Changing a nanobody against a YggU-like protein

The target is a YggU-like protein from Plenodomus, with this sequence: MSFTAKLTPAIRSVRGSWHLHCHVKPGVDSSRNGISAVTEDAVKVCVAAQAKGGEANDAVLHVIRCALKARRDDVTIVRGLQSRVKIVAVSSLELGDIPTNSGVQRVKRSLLSASCTY

The starting nanobody, numbered sequentially along its chain, is: QVQLVETGGGSVQAGDSLTLSCAASERTFSNADLGWYRQVPGKEREPVAALYAEDDGTNYADSVEGRFTISRDNAKNTMYLRMSSLKPEDTAVYYCAAEEWDEDDDSKLYWGQGTQVTVSS

All structures and binding changes described here are computational predictions, not experimental observations.

Does Gly35Asn in the nanobody send predicted binding up, send it down or leave it flat? Flat. Gly35, in the binder's CDR1 loop, only grazes the target's Leu7, and asparagine finds no lasting partner. The pose shifts, so that the binder's Pro47 and Ala50 meet Leu7 in place of Tyr37. Hydrogen bonds from binder Asn31 to target Arg79 and from binder Asp33 to target Thr8 disappear. The gains and losses seem to cancel, and the starting nanobody remains the reference, the best design so far.

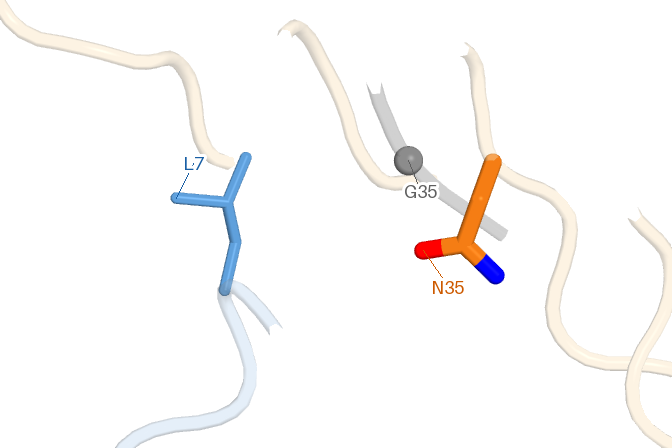
Gly35Asn near target Leu7, with the old side chain in gray, the new one in orange and target residues in blue. The close-ups each come from a single predicted structure, whose polar contacts are dashed; some don't hold up in repeat predictions, and the text doesn't count them.

Compared with the reference, does Asp33Phe improve binding? No, predicted binding declines. Asp33 in CDR1 hydrogen bonds to the target's Thr8. Phenylalanine cannot make that bond and needs much more room, so it may be a poor fit here. That is an inference, because the model finds no reliable pose for this design. Asp33 stays.

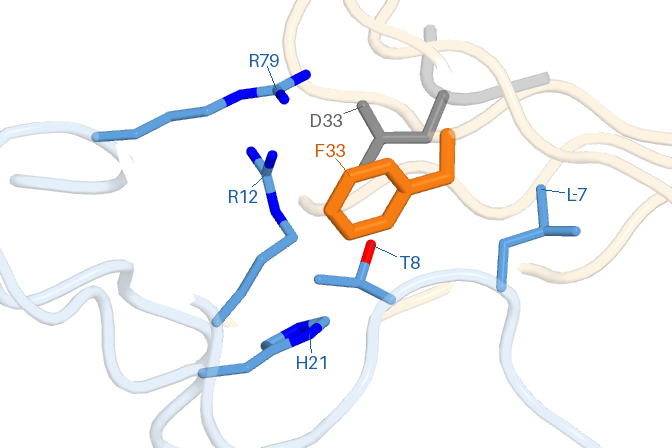
Asp33Phe laid onto the reference pose, with target Leu7, Thr8, Arg12, His21 and Arg79.

In the model, does Trp101Tyr tighten or loosen the complex? Neither, it holds about as well as before. Trp101 in CDR3 rests against the target's His21, Arg79, Val85 and Ile87. The smaller tyrosine keeps all of these but Ile87, while the binder's framework Trp111 picks up target Phe3. Either aromatic ring appears able to cover this patch, and the reference keeps its tryptophan.

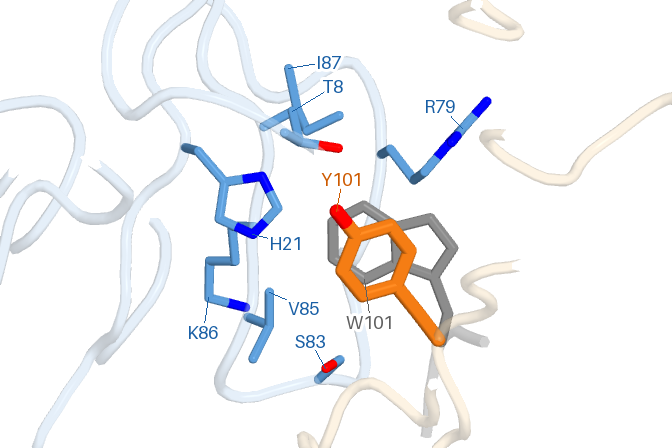
Trp101Tyr among target residues including His21, Arg79, Val85 and Ile87.

What does Leu34Phe + Asp102Ser + Leu109Val do to the predicted strength of the complex? Nothing notable. Position 34 in CDR1 only skims target Leu7 with either side chain. In CDR3, position 102 loses its backbone hydrogen bond to target Ser83, and the shorter Val109 gives up the packing that leucine had against Leu7. The pose shifts too: binder Glu54 trades a hydrogen bond to target His19 for a salt bridge with target Arg79, and binder Asn31 lets go of that arginine. None of these changes is kept.

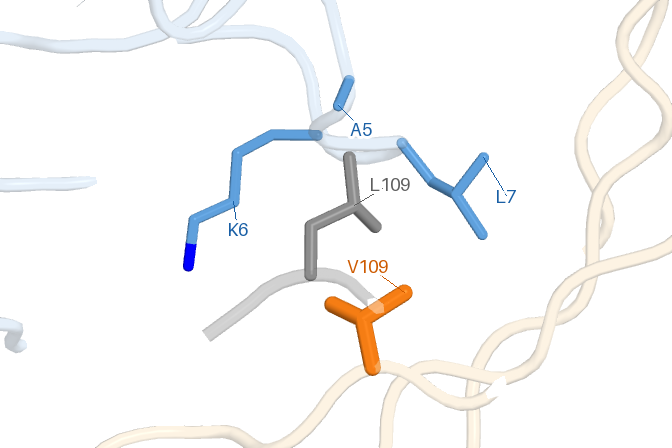
Leu109Val beside target Ala5, Lys6 and Leu7.

Is predicted binding up, down or flat with Glu99Leu? Up. Glu99 in CDR3 forms a salt bridge with the target's Lys6, whereas leucine only brushes target Leu7 and Thr8. The contacts alone do not explain the gain. One possibility is that stripping water from a charged glutamate near this partly hydrophobic stretch costs more than the salt bridge repays. The design with Leu99 becomes the reference.

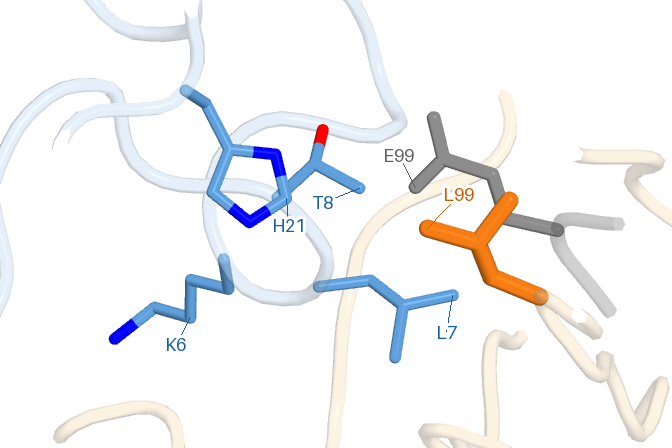
Glu99Leu with target Lys6, Leu7, Thr8 and His21.

Does Leu34Phe + Asp55Met bind better than the new reference? No, binding is predicted to decline. Binder Leu34 has little contact with target Leu7, but Asp55 in CDR2 makes a salt bridge with target Arg12 and lies against Val14 and Arg15. Methionine removes the negative charge beside those arginines. That is a plausible cause, especially as Phe34 was tolerated earlier, but the changes come together and the resulting pose is uncertain. Both are dropped.

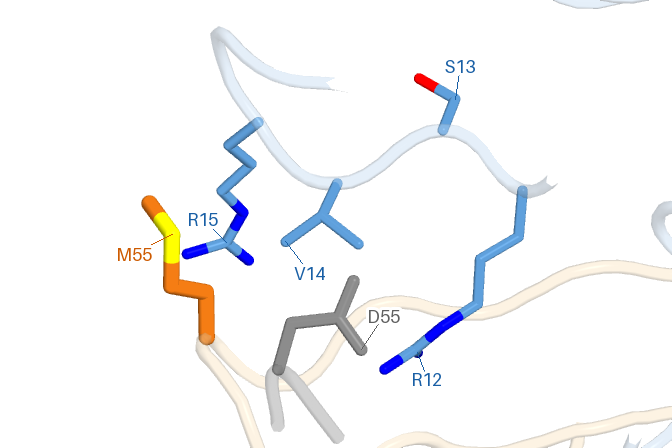
Asp55Met with target Arg12, Ser13, Val14 and Arg15.

Does Tyr52Lys tighten or loosen the modelled complex? It loosens it greatly. Tyr52 in CDR2 lies against the target's Pro9 and Arg12. Lysine replaces its broad ring with a flexible chain and brings a positive charge close to the arginine. Lost packing and repulsion could both contribute, though there is no dependable pose in which to check. Tyr52 stays.

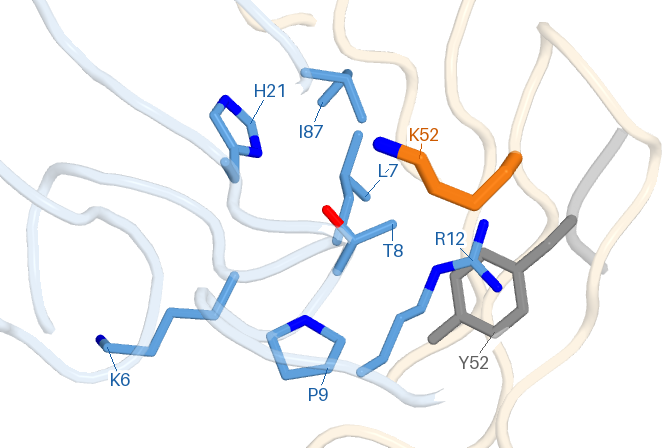
Tyr52Lys among target residues including Lys6, Pro9 and Arg12.

What does Asp33Asn do to the computed strength of the complex? It strengthens it. In the current reference, binder Asp33 simply rests against target Leu7. Asparagine is nearly the same size, but its neutral amide can donate a hydrogen bond, and it forms one with the backbone of Leu7. The binder's Ala50 and Asn59 also settle against target Lys6. Together with the phenylalanine result, this suggests that position 33 suits a compact polar side chain. Asn33 joins Leu99 in the reference.

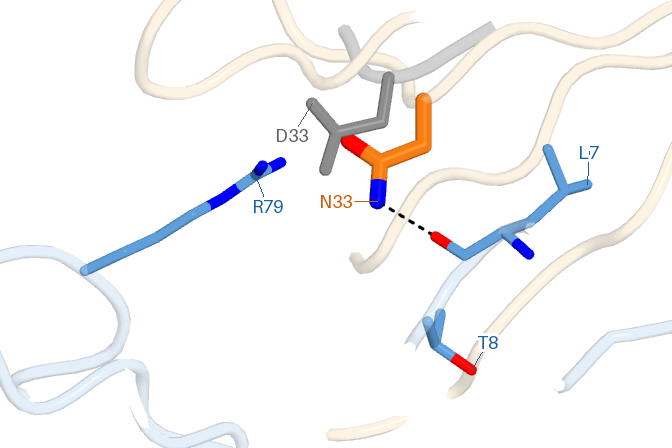
Asp33Asn with target Leu7, Thr8 and Arg79.

Up, down or flat: where does Leu34Phe + Tyr52Trp + Asp55Ile take predicted binding? Down, by a lot. Binder Leu34 still only grazes target Leu7. Tyr52, however, now hydrogen bonds to the backbone of target Lys6 and contacts Leu7, Pro9 and Arg12, while Asp55 pairs with Arg12 and leans on target Val14. Tryptophan may be too bulky for this arrangement, and isoleucine cannot form a salt bridge. The model cannot place the design with confidence, and no single change can be blamed. The reference stands.

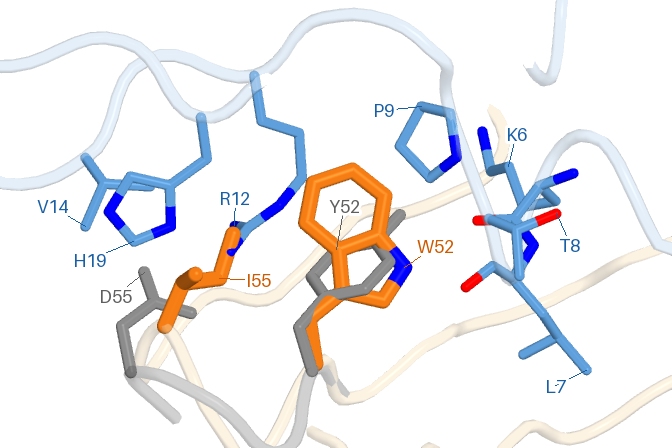
Tyr52Trp + Asp55Ile laid onto the reference pose, with target residues including Lys6, Pro9, Arg12 and Val14.

Set against the reference, does Gly57Leu improve binding? No, modelled binding falls. Gly57 in CDR2 hardly reaches the target's Arg12. Leucine makes new contact with target Val14 and Arg15, but the binder's Asp55 loses its own contact with Val14. The added bulk may crowd a useful neighbor or strain the loop, so a new contact is not necessarily a net gain. Gly57 stays.

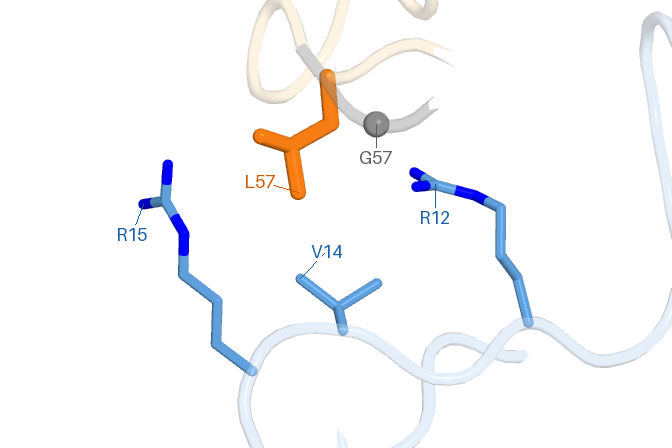
Gly57Leu with target Arg12, Val14 and Arg15.

In the model, is the complex tighter or looser with Gly35Leu + Gly57Leu? Much looser. In the reference these glycines make only glancing contact, Gly35 with target Leu7 and Gly57 with target Arg12. With leucine at both, no trustworthy pose emerges. The drop is larger than for Gly57Leu alone, which suggests that Leu35 adds harm in this pairing, perhaps because it fits less easily than asparagine did. Neither change is carried forward.

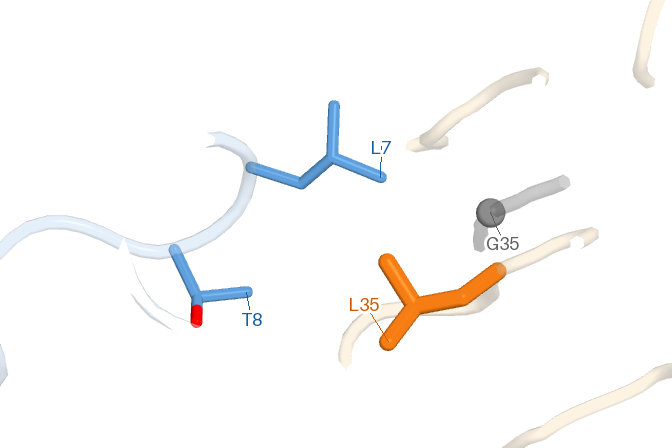
Gly35Leu with target Leu7 and Thr8.

How does Asn59Asp affect the predicted strength of the complex? Not notably. Asn59 in CDR2 sits against the target's Lys6, and aspartate keeps that contact while adding a salt bridge. Elsewhere, binder Asn31 loses its backbone hydrogen bond to target Arg79. As at position 99, pairing a charge with Lys6 seems to bring little net benefit. The reference keeps Asn59.

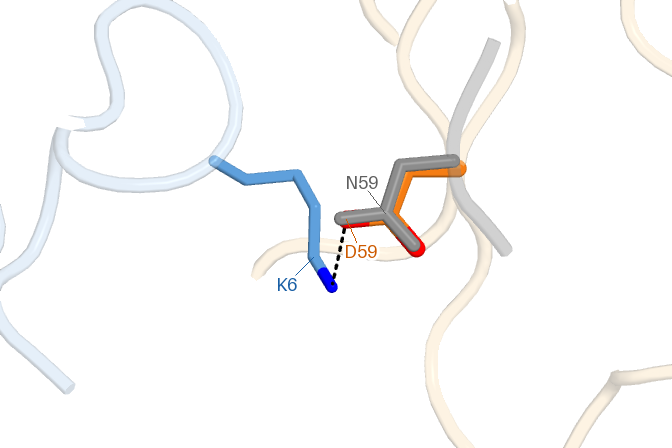
Asn59Asp beside target Lys6.

With Ala53Met + Asp55Asn + Leu109Val, is predicted binding up, down or flat? Sharply down. Binder Ala53 only skims target Arg79, and binder Leu109 by now only skims target Thr4 and Leu7. Asp55 has more to lose, with its salt bridge to target Arg12 and its contact with Val14. Asparagine preserves the shape but not the charge, which could explain the fall, though so could crowding by Met53. The pose is too uncertain to tell, and the changes are discarded.

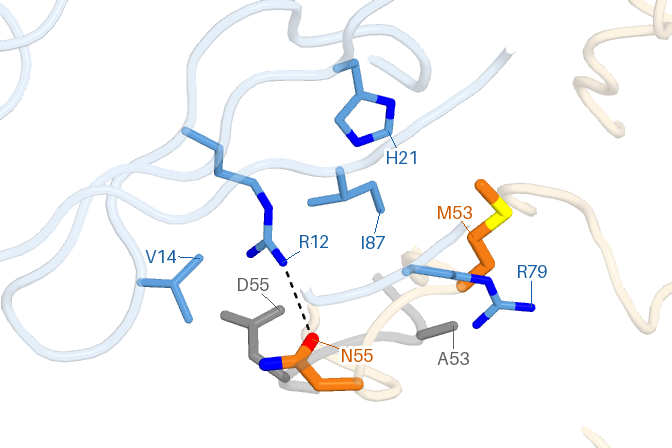
Ala53Met + Asp55Asn with target Arg12, Val14, His21, Arg79 and Ile87.

Does Asp104Leu + Ser107Pro improve on the reference? Yes, predicted binding improves. Neither of these CDR3 residues has a stable target contact in the reference. Afterwards, Pro107 sits against target Val85 and Leu104 lightly touches target Gln82. Binder Asp105 gains a hydrogen bond to the backbone of target Gly80, and target Arg15 gains a backbone hydrogen bond with binder Glu54 and packing from Asp55. In exchange, the binder's Asn31 and Tyr60 lose backbone hydrogen bonds to target Arg79 and Lys6 respectively, and Leu99 eases off target Leu7. Proline may stiffen the loop in a useful shape, but the credit belongs to the pair, and both enter the reference.

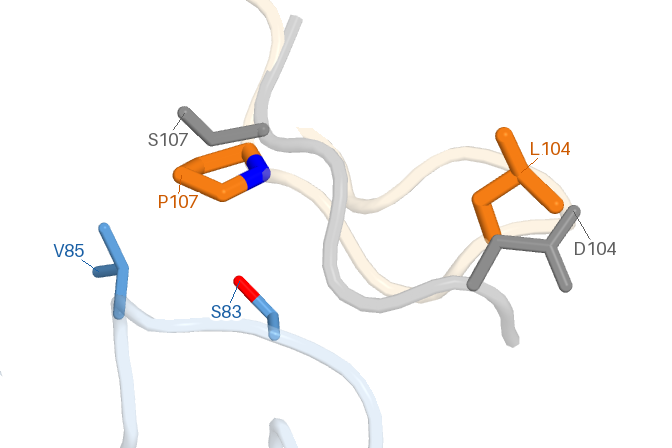
Asp104Leu + Ser107Pro, with the earlier binder laid onto the new pose beside target Ser83 and Val85.

Does Leu109Ile tighten or loosen the computed complex? Neither. Isoleucine, like leucine, only just reaches the target's Thr4 and Leu7. Binder Leu99 regains its packing against Leu7, while binder Asp105 loses a hydrogen bond to the backbone of target Leu81. Moving a branch on a side chain of the same size apparently matters little here, and the reference is unchanged.

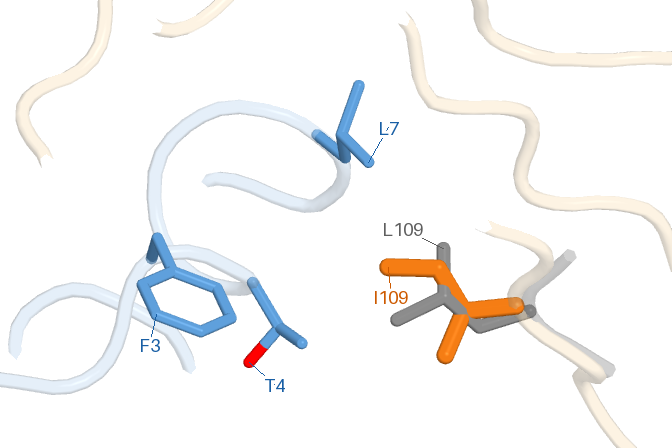
Leu109Ile with target Phe3, Thr4 and Leu7.

What does Ala53Pro + Glu100Leu + Leu109Phe do to the modelled complex? It strengthens it. Positions 53 in CDR2 and 100 in CDR3 have no lasting target contact before or after. Phe109, though, lies against target Thr4, Leu7 and Thr8, a stretch that leucine only brushed. Binder Asn33 adds packing against Leu7 as Tyr37 and Tyr52 give theirs up, and binder Glu54 meets target His19. The larger ring is the most visible explanation, but Pro53 and Leu100 could help by shaping their loops, and no design separates them. All three are carried forward.

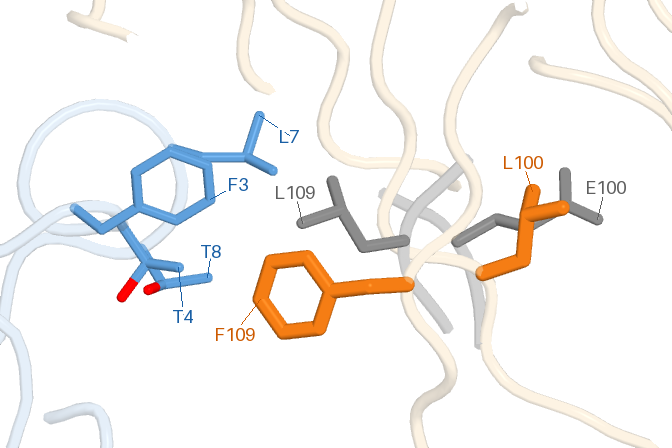
Glu100Leu + Leu109Phe with target Phe3, Thr4, Leu7 and Thr8.

Does Leu104Gly move predicted binding up or down, or leave it flat? Flat. With or without a side chain, binder position 104 has only a faint contact with target Gln82. Binder Asp105 loses its hold on target Gly80 and Leu81, while binder Asn31 recovers its bond to target Arg79 and Asp106 bonds to the backbone of target Arg84. The leucine side chain therefore looks dispensable, but removing it brings no gain and it stays.

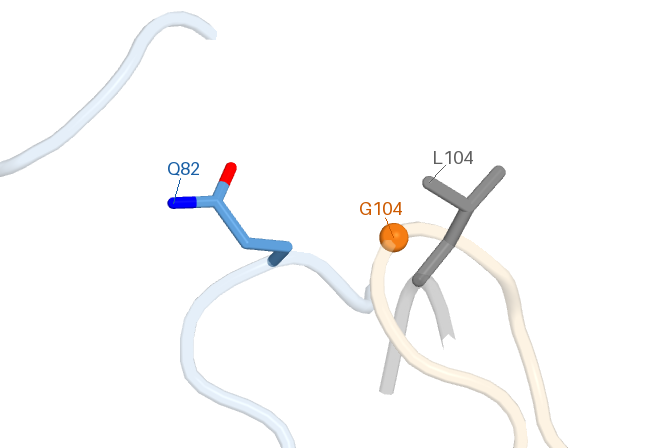
Leu104Gly beside target Gln82.

Compared with the reference, does Gly57Ser improve binding? No, predicted binding is on a par. Serine forms a hydrogen bond with the target's Arg12, which glycine scarcely reached, and binder Asp106 adds contact with target Ser83. These contacts bring no clear benefit, although a small polar residue seems to be tolerated where leucine was not. The reference keeps Gly57.

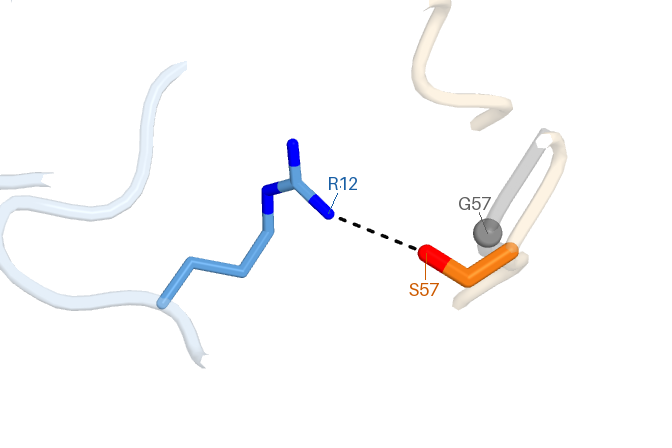
Gly57Ser beside target Arg12.

The best design overall carries Asp33Asn + Ala53Pro + Glu99Leu + Glu100Leu + Asp104Leu + Ser107Pro + Leu109Phe. It is predicted to bind far better than the starting nanobody, and its interface is modelled with confidence.

Its sequence is: QVQLVETGGGSVQAGDSLTLSCAASERTFSNANLGWYRQVPGKEREPVAALYPEDDGTNYADSVEGRFTISRDNAKNTMYLRMSSLKPEDTAVYYCAALLWDELDDPKFYWGQGTQVTVSS

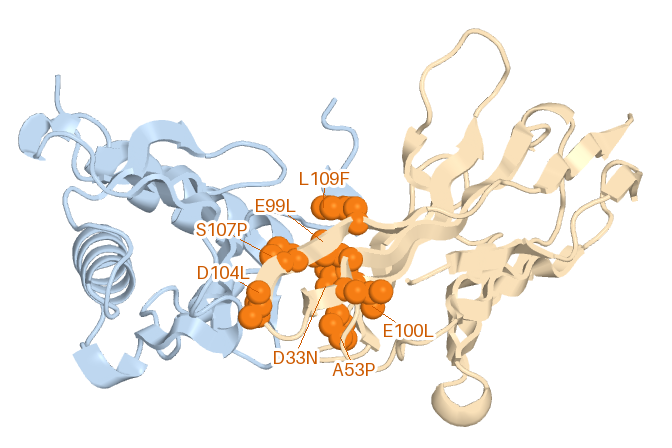
The whole final complex, with the target in pale blue, the binder in pale orange and the side chains that differ from the start as orange spheres.

Along the target's N-terminal stretch, from Phe3 to Thr8, the predictions favor a largely uncharged binder surface. Asn33 bonds to the target backbone, Phe109 covers Thr4, Leu7 and Thr8, and the framework's Tyr37, Arg45 and Trp111 gather around Phe3. The clearest evidence is for asparagine at binder position 33 and leucine at 99, since each helps as a single change. Salt bridges to target Lys6 show no advantage.

Around the target's Arg12, the predictions favor keeping negative charge. Binder Glu54 and Asp55 both pair with it while Tyr52 lies alongside, and every design that replaces Tyr52 or Asp55 fares worse, although Asp55 is never changed alone. From target Arg79 to Ile87, the favored CDR3 offers an aromatic ring at 101, hydrogen bonds from Asp105 and Asp106, and Pro107 against Val85. The predictions argue against lysine at binder position 52, losing the charge at 55, and bulky hydrophobic side chains at 33, 57 and probably 35.